The target is a DUF951 domain-containing protein from Bacillales, with the sequence: MTIPFQLGDTVQLKKPHACGANEWVVIRMGMDIRVKCARCGHSVLIPRSRFERLVRKVLARPETGGTTT

The starting antibody Fv, numbered sequentially along its heavy (H:) and light (L:) chains, is: VH: QVQLVQSGAEVKKPGASVKVSCRASGYTQDDDDTSWVRQAPGQGLEWMGWIVPNVGFTDYSQKLQGRVTMTTDTSTNTVYMELRTLQSDDTAVYYCARKEYDKNDDANSKEKLVWGQGTTVTVSS VL: DVVMTQSPLSLPVTLGQPASISCRSSQSLLYESGTSGLNWFQQGPGQSPRRLIYKASNRESGVPDRFSGSGSGTDFTLKISRVEAEDVGVYYCMQDLHGPYTFGGGTKVEIK

Here is the predicted structure of the unmutated complex.
Amino acid sequence: MTIPFQLGDTVQLKKPHACGANEWVVIRMGMDIRVKCARCGHSVLIPRSRFERLVRKVLARPETGGTTT
Amino acid sequence: QVQLVQSGAEVKKPGASVKVSCRASGYTQDDDDTSWVRQAPGQGLEWMGWIVPNVGFTDYSQKLQGRVTMTTDTSTNTVYMELRTLQSDDTAVYYCARKEYDKNDDANSKEKLVWGQGTTVTVSS
Amino acid sequence: DVVMTQSPLSLPVTLGQPASISCRSSQSLLYESGTSGLNWFQQGPGQSPRRLIYKASNRESGVPDRFSGSGSGTDFTLKISRVEAEDVGVYYCMQDLHGPYTFGGGTKVEIK
Repeated sequence: MTIPFQLGDTVQLKKPHACGANEWVVIRMGMDIRVKCARCGHSVLIPRSRFERLVRKVLARPETGGTTT
Repeated sequence: QVQLVQSGAEVKKPGASVKVSCRASGYTQDDDDTSWVRQAPGQGLEWMGWIVPNVGFTDYSQKLQGRVTMTTDTSTNTVYMELRTLQSDDTAVYYCARKEYDKNDDANSKEKLVWGQGTTVTVSS
Repeated sequence: DVVMTQSPLSLPVTLGQPASISCRSSQSLLYESGTSGLNWFQQGPGQSPRRLIYKASNRESGVPDRFSGSGSGTDFTLKISRVEAEDVGVYYCMQDLHGPYTFGGGTKVEIK
């Protein structure tokens, strides 16, 4: 079971970032997903299948949500 | 290899606005943020903020919050930095710096920071 | 804001000799993982800045191996094992853990 996510979403993962924050902006979609920590700006590239298992929750979606149009 | 080309020098009066462009050529798909950094004459470097061009997500220095806006035009691979209500102490060279990675299909890709050539903005009455 | 303090402010060096620059932060830059959000930049005369080191010790691609970074938490060092003529310029440390990101005041390296 996977939680839907899209480019520009802020997501919460099952484990927080090493800086203590758990708010990640999805900045790249593809075979791999790149997320950027909203607190410190650290970016991580995660294989898509692994990322889909790590997503706990979508915290925010921007008004221009890239995939909704 | 990505190259960043910035718009030309500007001379402005106090109270005006300036909009500096930063165009990336040699596109890669494995980029991250583009930061703006300025340097007043004879002074050190000052971080202004960054934008993630793909999604328009921004973070600005608190000092400049309310006066700065960063935007993007993805069709031309260009980011913009607009600074409003200019004062004489905004006179500086303005640089863009783009974070990217050597290989986009390698989870351990090394990070690289590519710089524009700088744009001199002079604010004088 | 996190204050970054560099020493020395001016560093005259002899070609072929080692050089060392110190940077101290007013707050810890340590991530839980053990890495630190500390970067080193070089700016030659009339040039754009160039990053040398990120996360305290990672050398950026294309940077010669004579440059190395060390330190953790609040105390950091950039070393040049053997100074070359092209190494002249101003060196800056910068932290990117705490917003706003802040730079040190710079260290001018020149050949004596």

All structures are computed, and every binding outcome is a prediction drawn from a modeled interface, not a measurement.

The first mutant carries H:S109E and L:L97K; predicted target binding is enhanced over the starting design. H:S109 has no stable contact, whereas the longer, acidic glutamate forms a salt bridge with target R34. L:L97 rests against target C19, and the lysine only grazes C19 and C40. The new charge pair is the likelier source of the gain, although the mutations are not tested separately. This mutant becomes the incumbent, the best design so far and the base for further mutations.

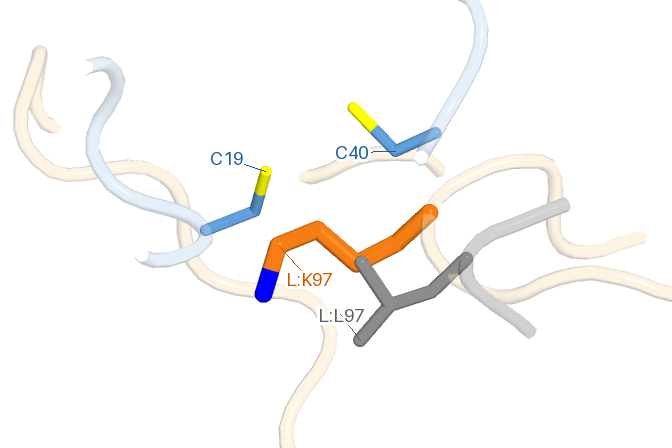
L:L97K is shown beside target C19 and C40, with the old side chain in gray, the new one in orange and target residues in blue. These views use one predicted model apiece and draw its polar contacts as dashes; some don't hold up in repeat predictions, and the text doesn't count them.

When H:D105P, L:Y31R and L:E32Y are modeled, the complex with the target is stabilized. L:Y31 only brushes target H17, A18, C40 and H42, and L:E32 only brushes A18. In their place, arginine packs against H42 and tyrosine against H17 and A18, suggesting a closer fit of CDR-L1 to the two histidines. The proline gives up a marginal contact with target L45, while H:W50 settles onto target G41. All three mutations are carried forward.

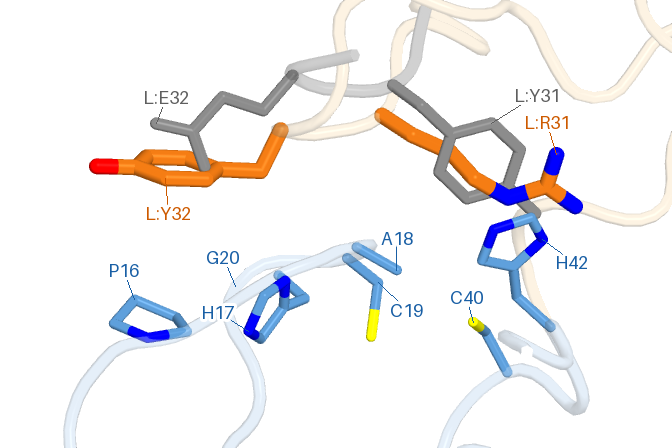
L:Y31R and L:E32Y are shown with target P16 through G20, C40 and H42.

Against the target, L:R31I with L:Y32E makes for a far worse predicted binder than the incumbent. The mutations remove the arginine lying against target H42 and the ring covering H17 and A18, and no reliable binding pose emerges. A short, branched isoleucine and a charged glutamate probably cannot reproduce that packing. Neither is kept.

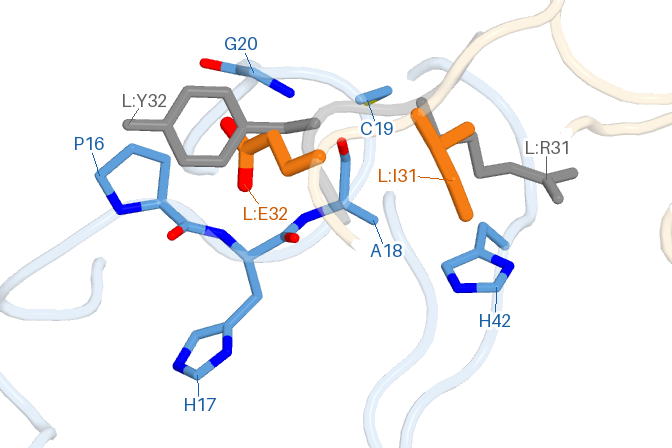
L:R31I and L:Y32E are overlaid on the incumbent's pose near target H17, A18 and H42.

Were the binder to take on H:D30S, H:K103D and H:E109S, the expected result would be a large loss of binding. In the incumbent, H:D30 forms salt bridges with target R28 and R34, and H:E109 also pairs with R34. Serine can replace neither charge. Reversing H:K103 might be expected to ease its repulsion with target R28, yet the mutant cannot be placed with confidence, and the incumbent stands.

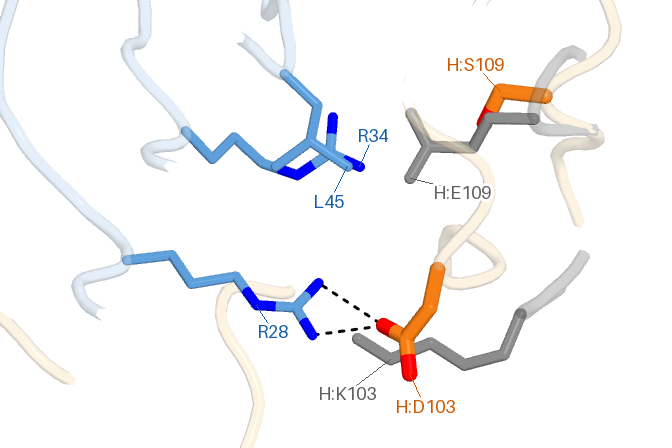
H:E109S and H:K103D are shown with target R28, R34 and L45.

Following H:D30S and H:K103D alone, the binder is predicted to hold the target far less tightly than the incumbent does. Retaining H:E109 does not restore a dependable pose, so these two mutations suffice for the loss. The salt bridges from H:D30 to target R28 and R34 may matter in this background, or an extra aspartate may disturb the already acidic CDR-H3. Both mutations are discarded.

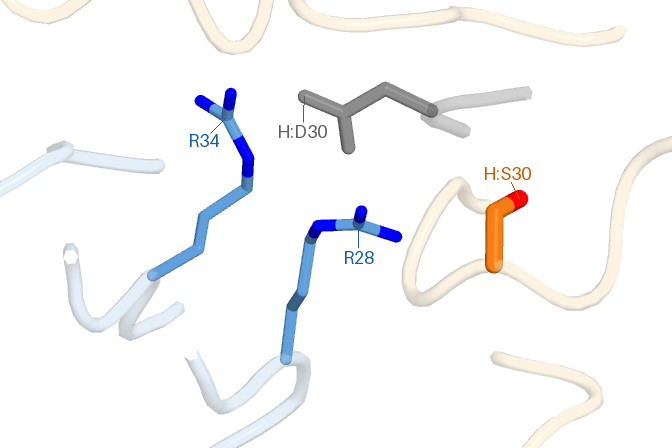
H:D30S is overlaid on the incumbent's pose beside target R28 and R34.

The next mutant carries H:V55H and L:K55T; predicted target binding is sharply diminished. H:V55 sits on a nonpolar patch formed by target L7, G8 and I27, whereas L:K55 has no lasting contact. The mutant has no well-defined pose and is set aside. A larger, more polar histidine on that patch is the plausible cause, though an indirect light-chain effect remains possible.

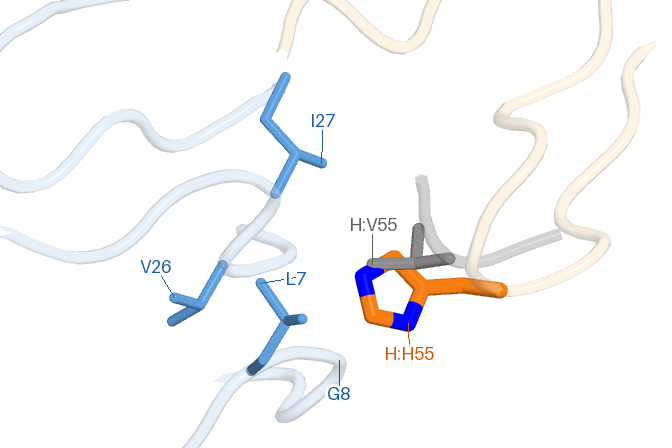
H:V55H is overlaid on the incumbent's pose near target L7, G8, V26 and I27.

When H:V52P and L:R31L are modeled, the complex is strongly destabilized. H:V52 packs against target I27 and K36, and L:R31 against target H42, so separate parts of the interface change at once. Proline may distort the CDR-H2 backbone, and leucine lacks arginine's reach and polar tip. No credible pose is available to distinguish these explanations, and the incumbent is retained.

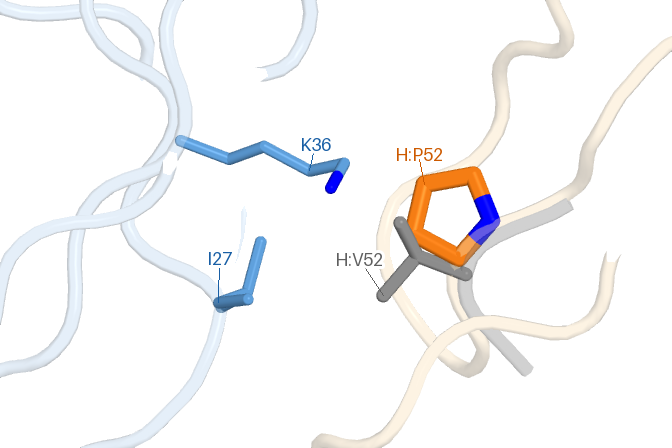
H:V52P is overlaid on the incumbent's pose beside target I27 and K36.

Against the target, L:S33D with L:G99S makes for a better predicted binder. Neither original residue engages the target consistently. The aspartate now forms a hydrogen bond with target H42, a natural partner for a carboxylate, while the serine just reaches target R39. Elsewhere, H:D32 gains packing against target I27 and L:Y32 against target G20, so the benefit may combine the new bond with better overall seating. Both mutations enter the incumbent.

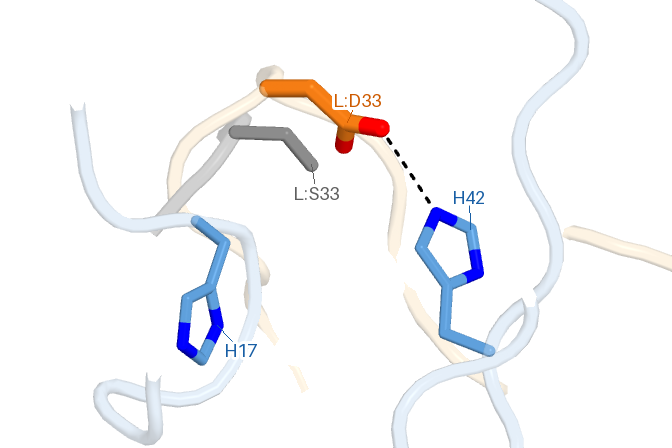
L:S33D is shown with target H17 and H42.

Were the binder to take on H:D31W and H:V52S, the predicted result would be a severe loss of binding. H:D31 lies against target R28 and forms a salt bridge with it, which a bulky, neutral tryptophan cannot do. Serine offers less nonpolar surface than H:V52 presents to target I27 and K36. Either change could explain why no convincing pose is found, and neither is adopted.

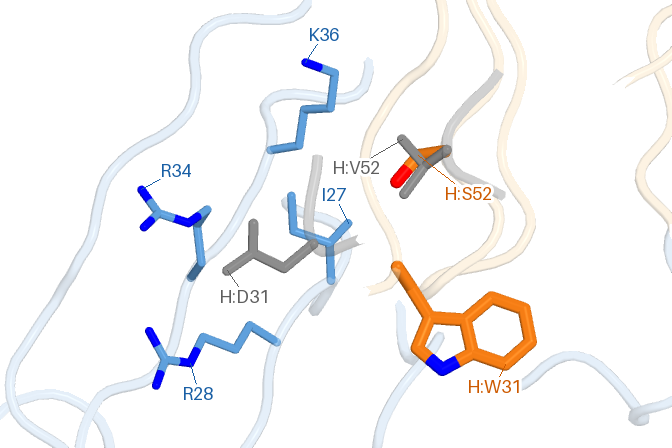
H:D31W and H:V52S are overlaid on the incumbent's pose with target I27, R28, R34 and K36.

Following H:V55I and L:R31N, the binder is expected to bind much less tightly. By this stage L:R31 both packs against target H42 and hydrogen bonds to it, and asparagine may be too short to do the same. Isoleucine adds only one carbon against target L7, G8 and I27, but could crowd a snug fit. The mutant's placement is uncertain, and the incumbent remains.

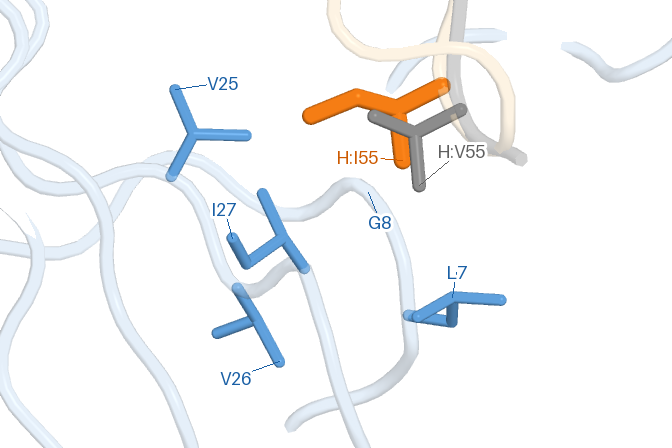
H:V55I is overlaid on the incumbent's pose near target L7, G8 and V25 through I27.

Another mutant carries H:D31E and H:D32F; computed target binding is greatly diminished. H:D32 packs against target I27, pairs with K36 and hydrogen bonds to S43. Phenylalanine can supply neither polar interaction, which makes it the stronger suspect, although the longer glutamate could also misalign the salt bridge from H:D31 to target R28. The mutant yields no trustworthy pose and is dropped.

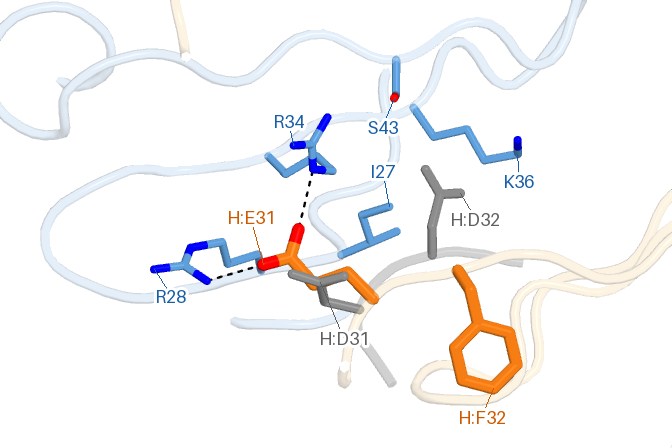
H:D31E and H:D32F are shown with target I27, R28, R34, K36 and S43.

When H:D33R and H:V52Y are modeled, the complex is severely destabilized. Both original residues converge on target K36, H:D33 through packing and a salt bridge, and H:V52 through packing that extends to I27. Arginine would bring a like charge to that lysine, and tyrosine would probably crowd it. No clear binding mode emerges, and the incumbent is unchanged.

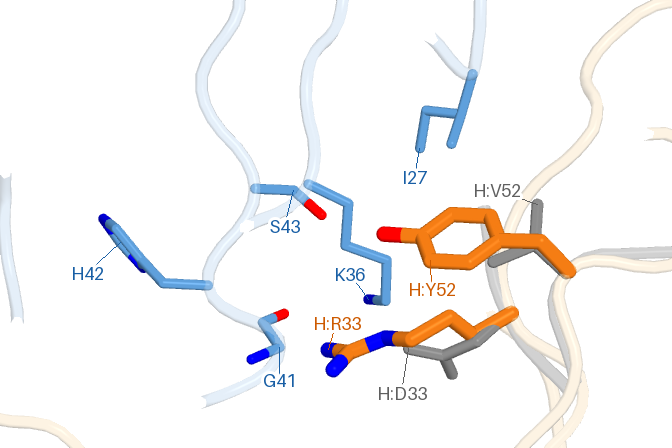
H:D33R and H:V52Y are overlaid on the incumbent's pose with target I27, K36 and G41 through S43.

Against the target, the combination of H:F57L, L:R31K and L:Y32L makes for an essentially unchanged binder in the prediction. H:L57 keeps the contact with target V25 but loses A38. L:K31 still hydrogen bonds to target H42, with its packing shifted to A18. L:L32 retains the backbone hydrogen bond to A18 and packs there instead of on H17 and G20, while L:D33 loses its bond to H42. Side chains of similar character apparently preserve enough of the interface, but without a gain the incumbent stays.

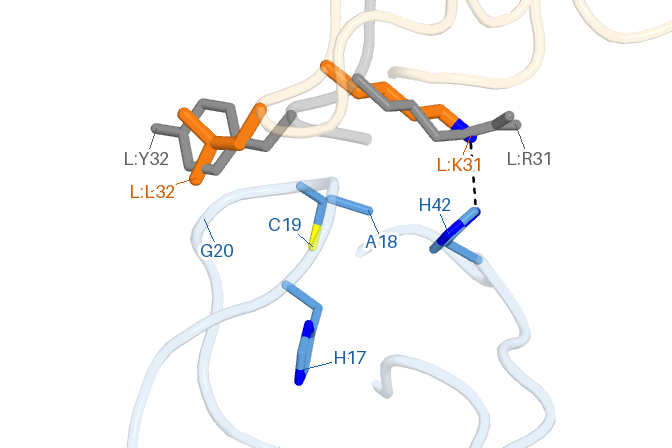
L:R31K and L:Y32L are shown with target H17 through G20 and H42.

Were the binder to take on H:D31P, H:D32Y and H:D33F, the computed result would be a major loss of binding. Together these aspartates provide salt bridges to target R28 and K36 and the hydrogen bond to S43. Proline and aromatic rings remove the complementary charge and may reshape CDR-H1, consistent with the absence of a reliable pose. None is retained.

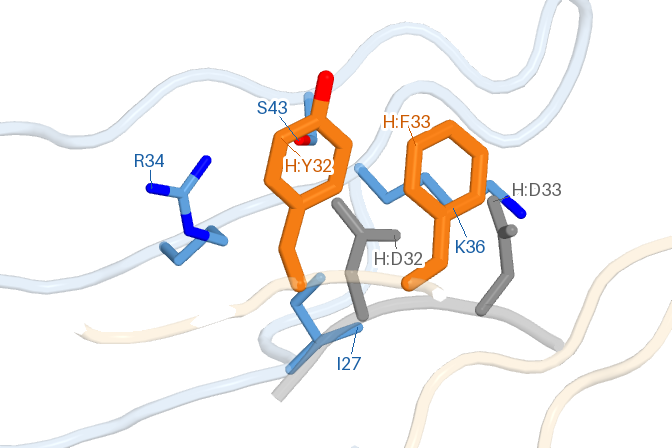
H:D32Y and H:D33F are shown with target I27, R34, K36 and S43.

Following H:D31E and L:Y101E, the binder is predicted to bind far more weakly. L:Y101 rests on target C40 and hydrogen bonds to its backbone, and glutamate has neither the ring nor the hydroxyl. H:D31E keeps the charge facing target R28, but both mutants containing it lack a settled pose, so it cannot be assumed harmless. The incumbent is kept.

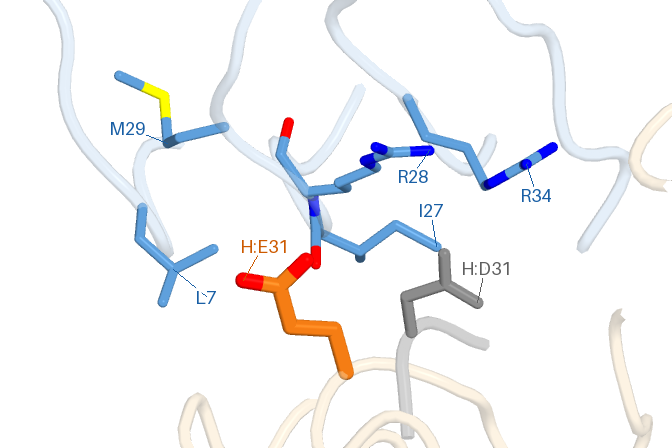
H:D31E is overlaid on the incumbent's pose near target I27, R28, M29 and R34.

A further mutant carries H:D30G and H:F57V; predicted target binding is enhanced. H:D30 no longer has a persistent contact in the incumbent, so glycine, which also has none, sacrifices no salt bridge. Valine keeps the packing of H:F57 against target V25 and gives up A38. The contacts do not explain the gain, and neither mutation can be credited alone. Both are carried forward.

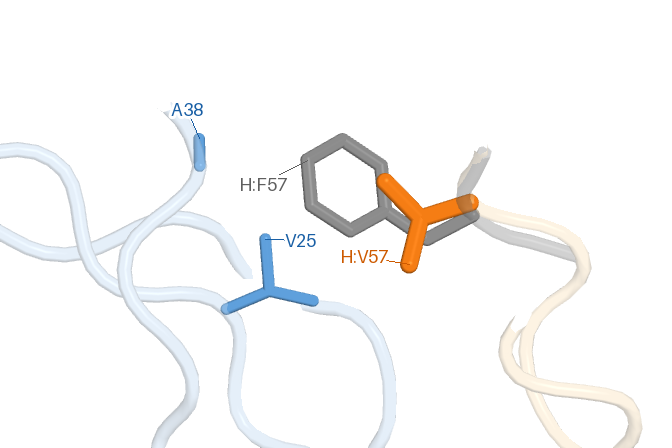
H:F57V is shown with target V25 and A38.

When H:V52Y, H:Y101E and L:R31N are modeled, the complex is greatly destabilized. In the incumbent, H:V52 fits against target I27 and K36, H:Y101 lies along R34, and L:R31 meets A18 and H42. Glutamate could in principle pair with R34, but lost ring packing, added bulk in CDR-H2 or shorter reach in CDR-L1 may outweigh any such benefit. The mutant has no dependable pose and is not adopted.

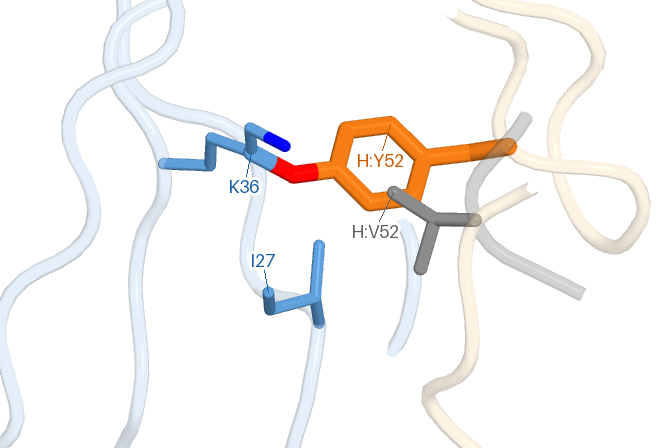
H:V52Y is shown with target I27 and K36.

The best design overall carries H:D30G, H:F57V, H:D105P, H:S109E, L:Y31R, L:E32Y, L:S33D, L:L97K and L:G99S. It has a confidently modeled interface and is predicted to bind far better than the starting Fv.

Its sequence is: VH: QVQLVQSGAEVKKPGASVKVSCRASGYTQGDDDTSWVRQAPGQGLEWMGWIVPNVGVTDYSQKLQGRVTMTTDTSTNTVYMELRTLQSDDTAVYYCARKEYDKNPDANEKEKLVWGQGTTVTVSS VL: DVVMTQSPLSLPVTLGQPASISCRSSQSLLRYDGTSGLNWFQQGPGQSPRRLIYKASNRESGVPDRFSGSGSGTDFTLKISRVEAEDVGVYYCMQDKHSPYTFGGGTKVEIK

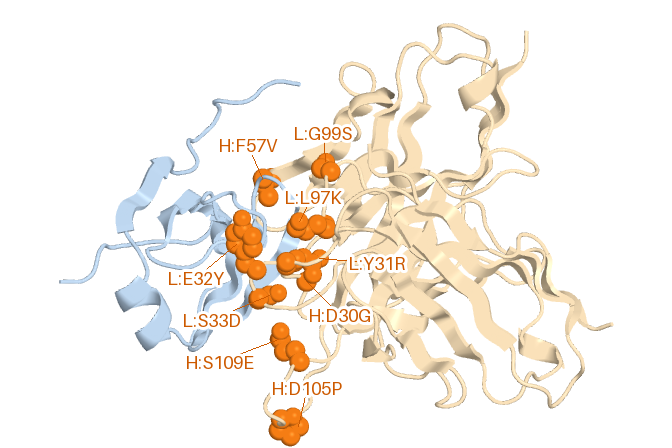
The whole final complex is shown with the target in pale blue, the binder in pale orange and the side chains that differ from the start as orange spheres.

The predictions favor a binder that meets the target's basic strand residues R28, R34 and K36 with acidic side chains. H:D31 pairs with both arginines, H:D32 and H:D33 with K36, and H:E109 with R34, while H:D30 is dispensable once its contacts have lapsed. Beside these charges, compact nonpolar residues are favored, with H:V52, H:V55 and H:V57 covering target L7, G8, V25 and I27. Of these, position H:57 also accommodates leucine or phenylalanine. The aromatic H:W50 and H:Y101 pack against target K36 and R34, respectively, and H:N54 and L:Y101 hydrogen bond to the target backbone at I27 and C40.

Around target H17, A18 and H42, the models favor a long basic residue at L:31, tyrosine or leucine at L:32, and a hydrogen-bonding aspartate at L:33. They disfavor mutants that put bulky or basic residues into H:D31 through H:D33, replace H:V52, H:V55 or either chain's Y101, or shorten L:R31 to a neutral side chain. Because every mutant combines mutations, these preferences for individual positions remain inferences.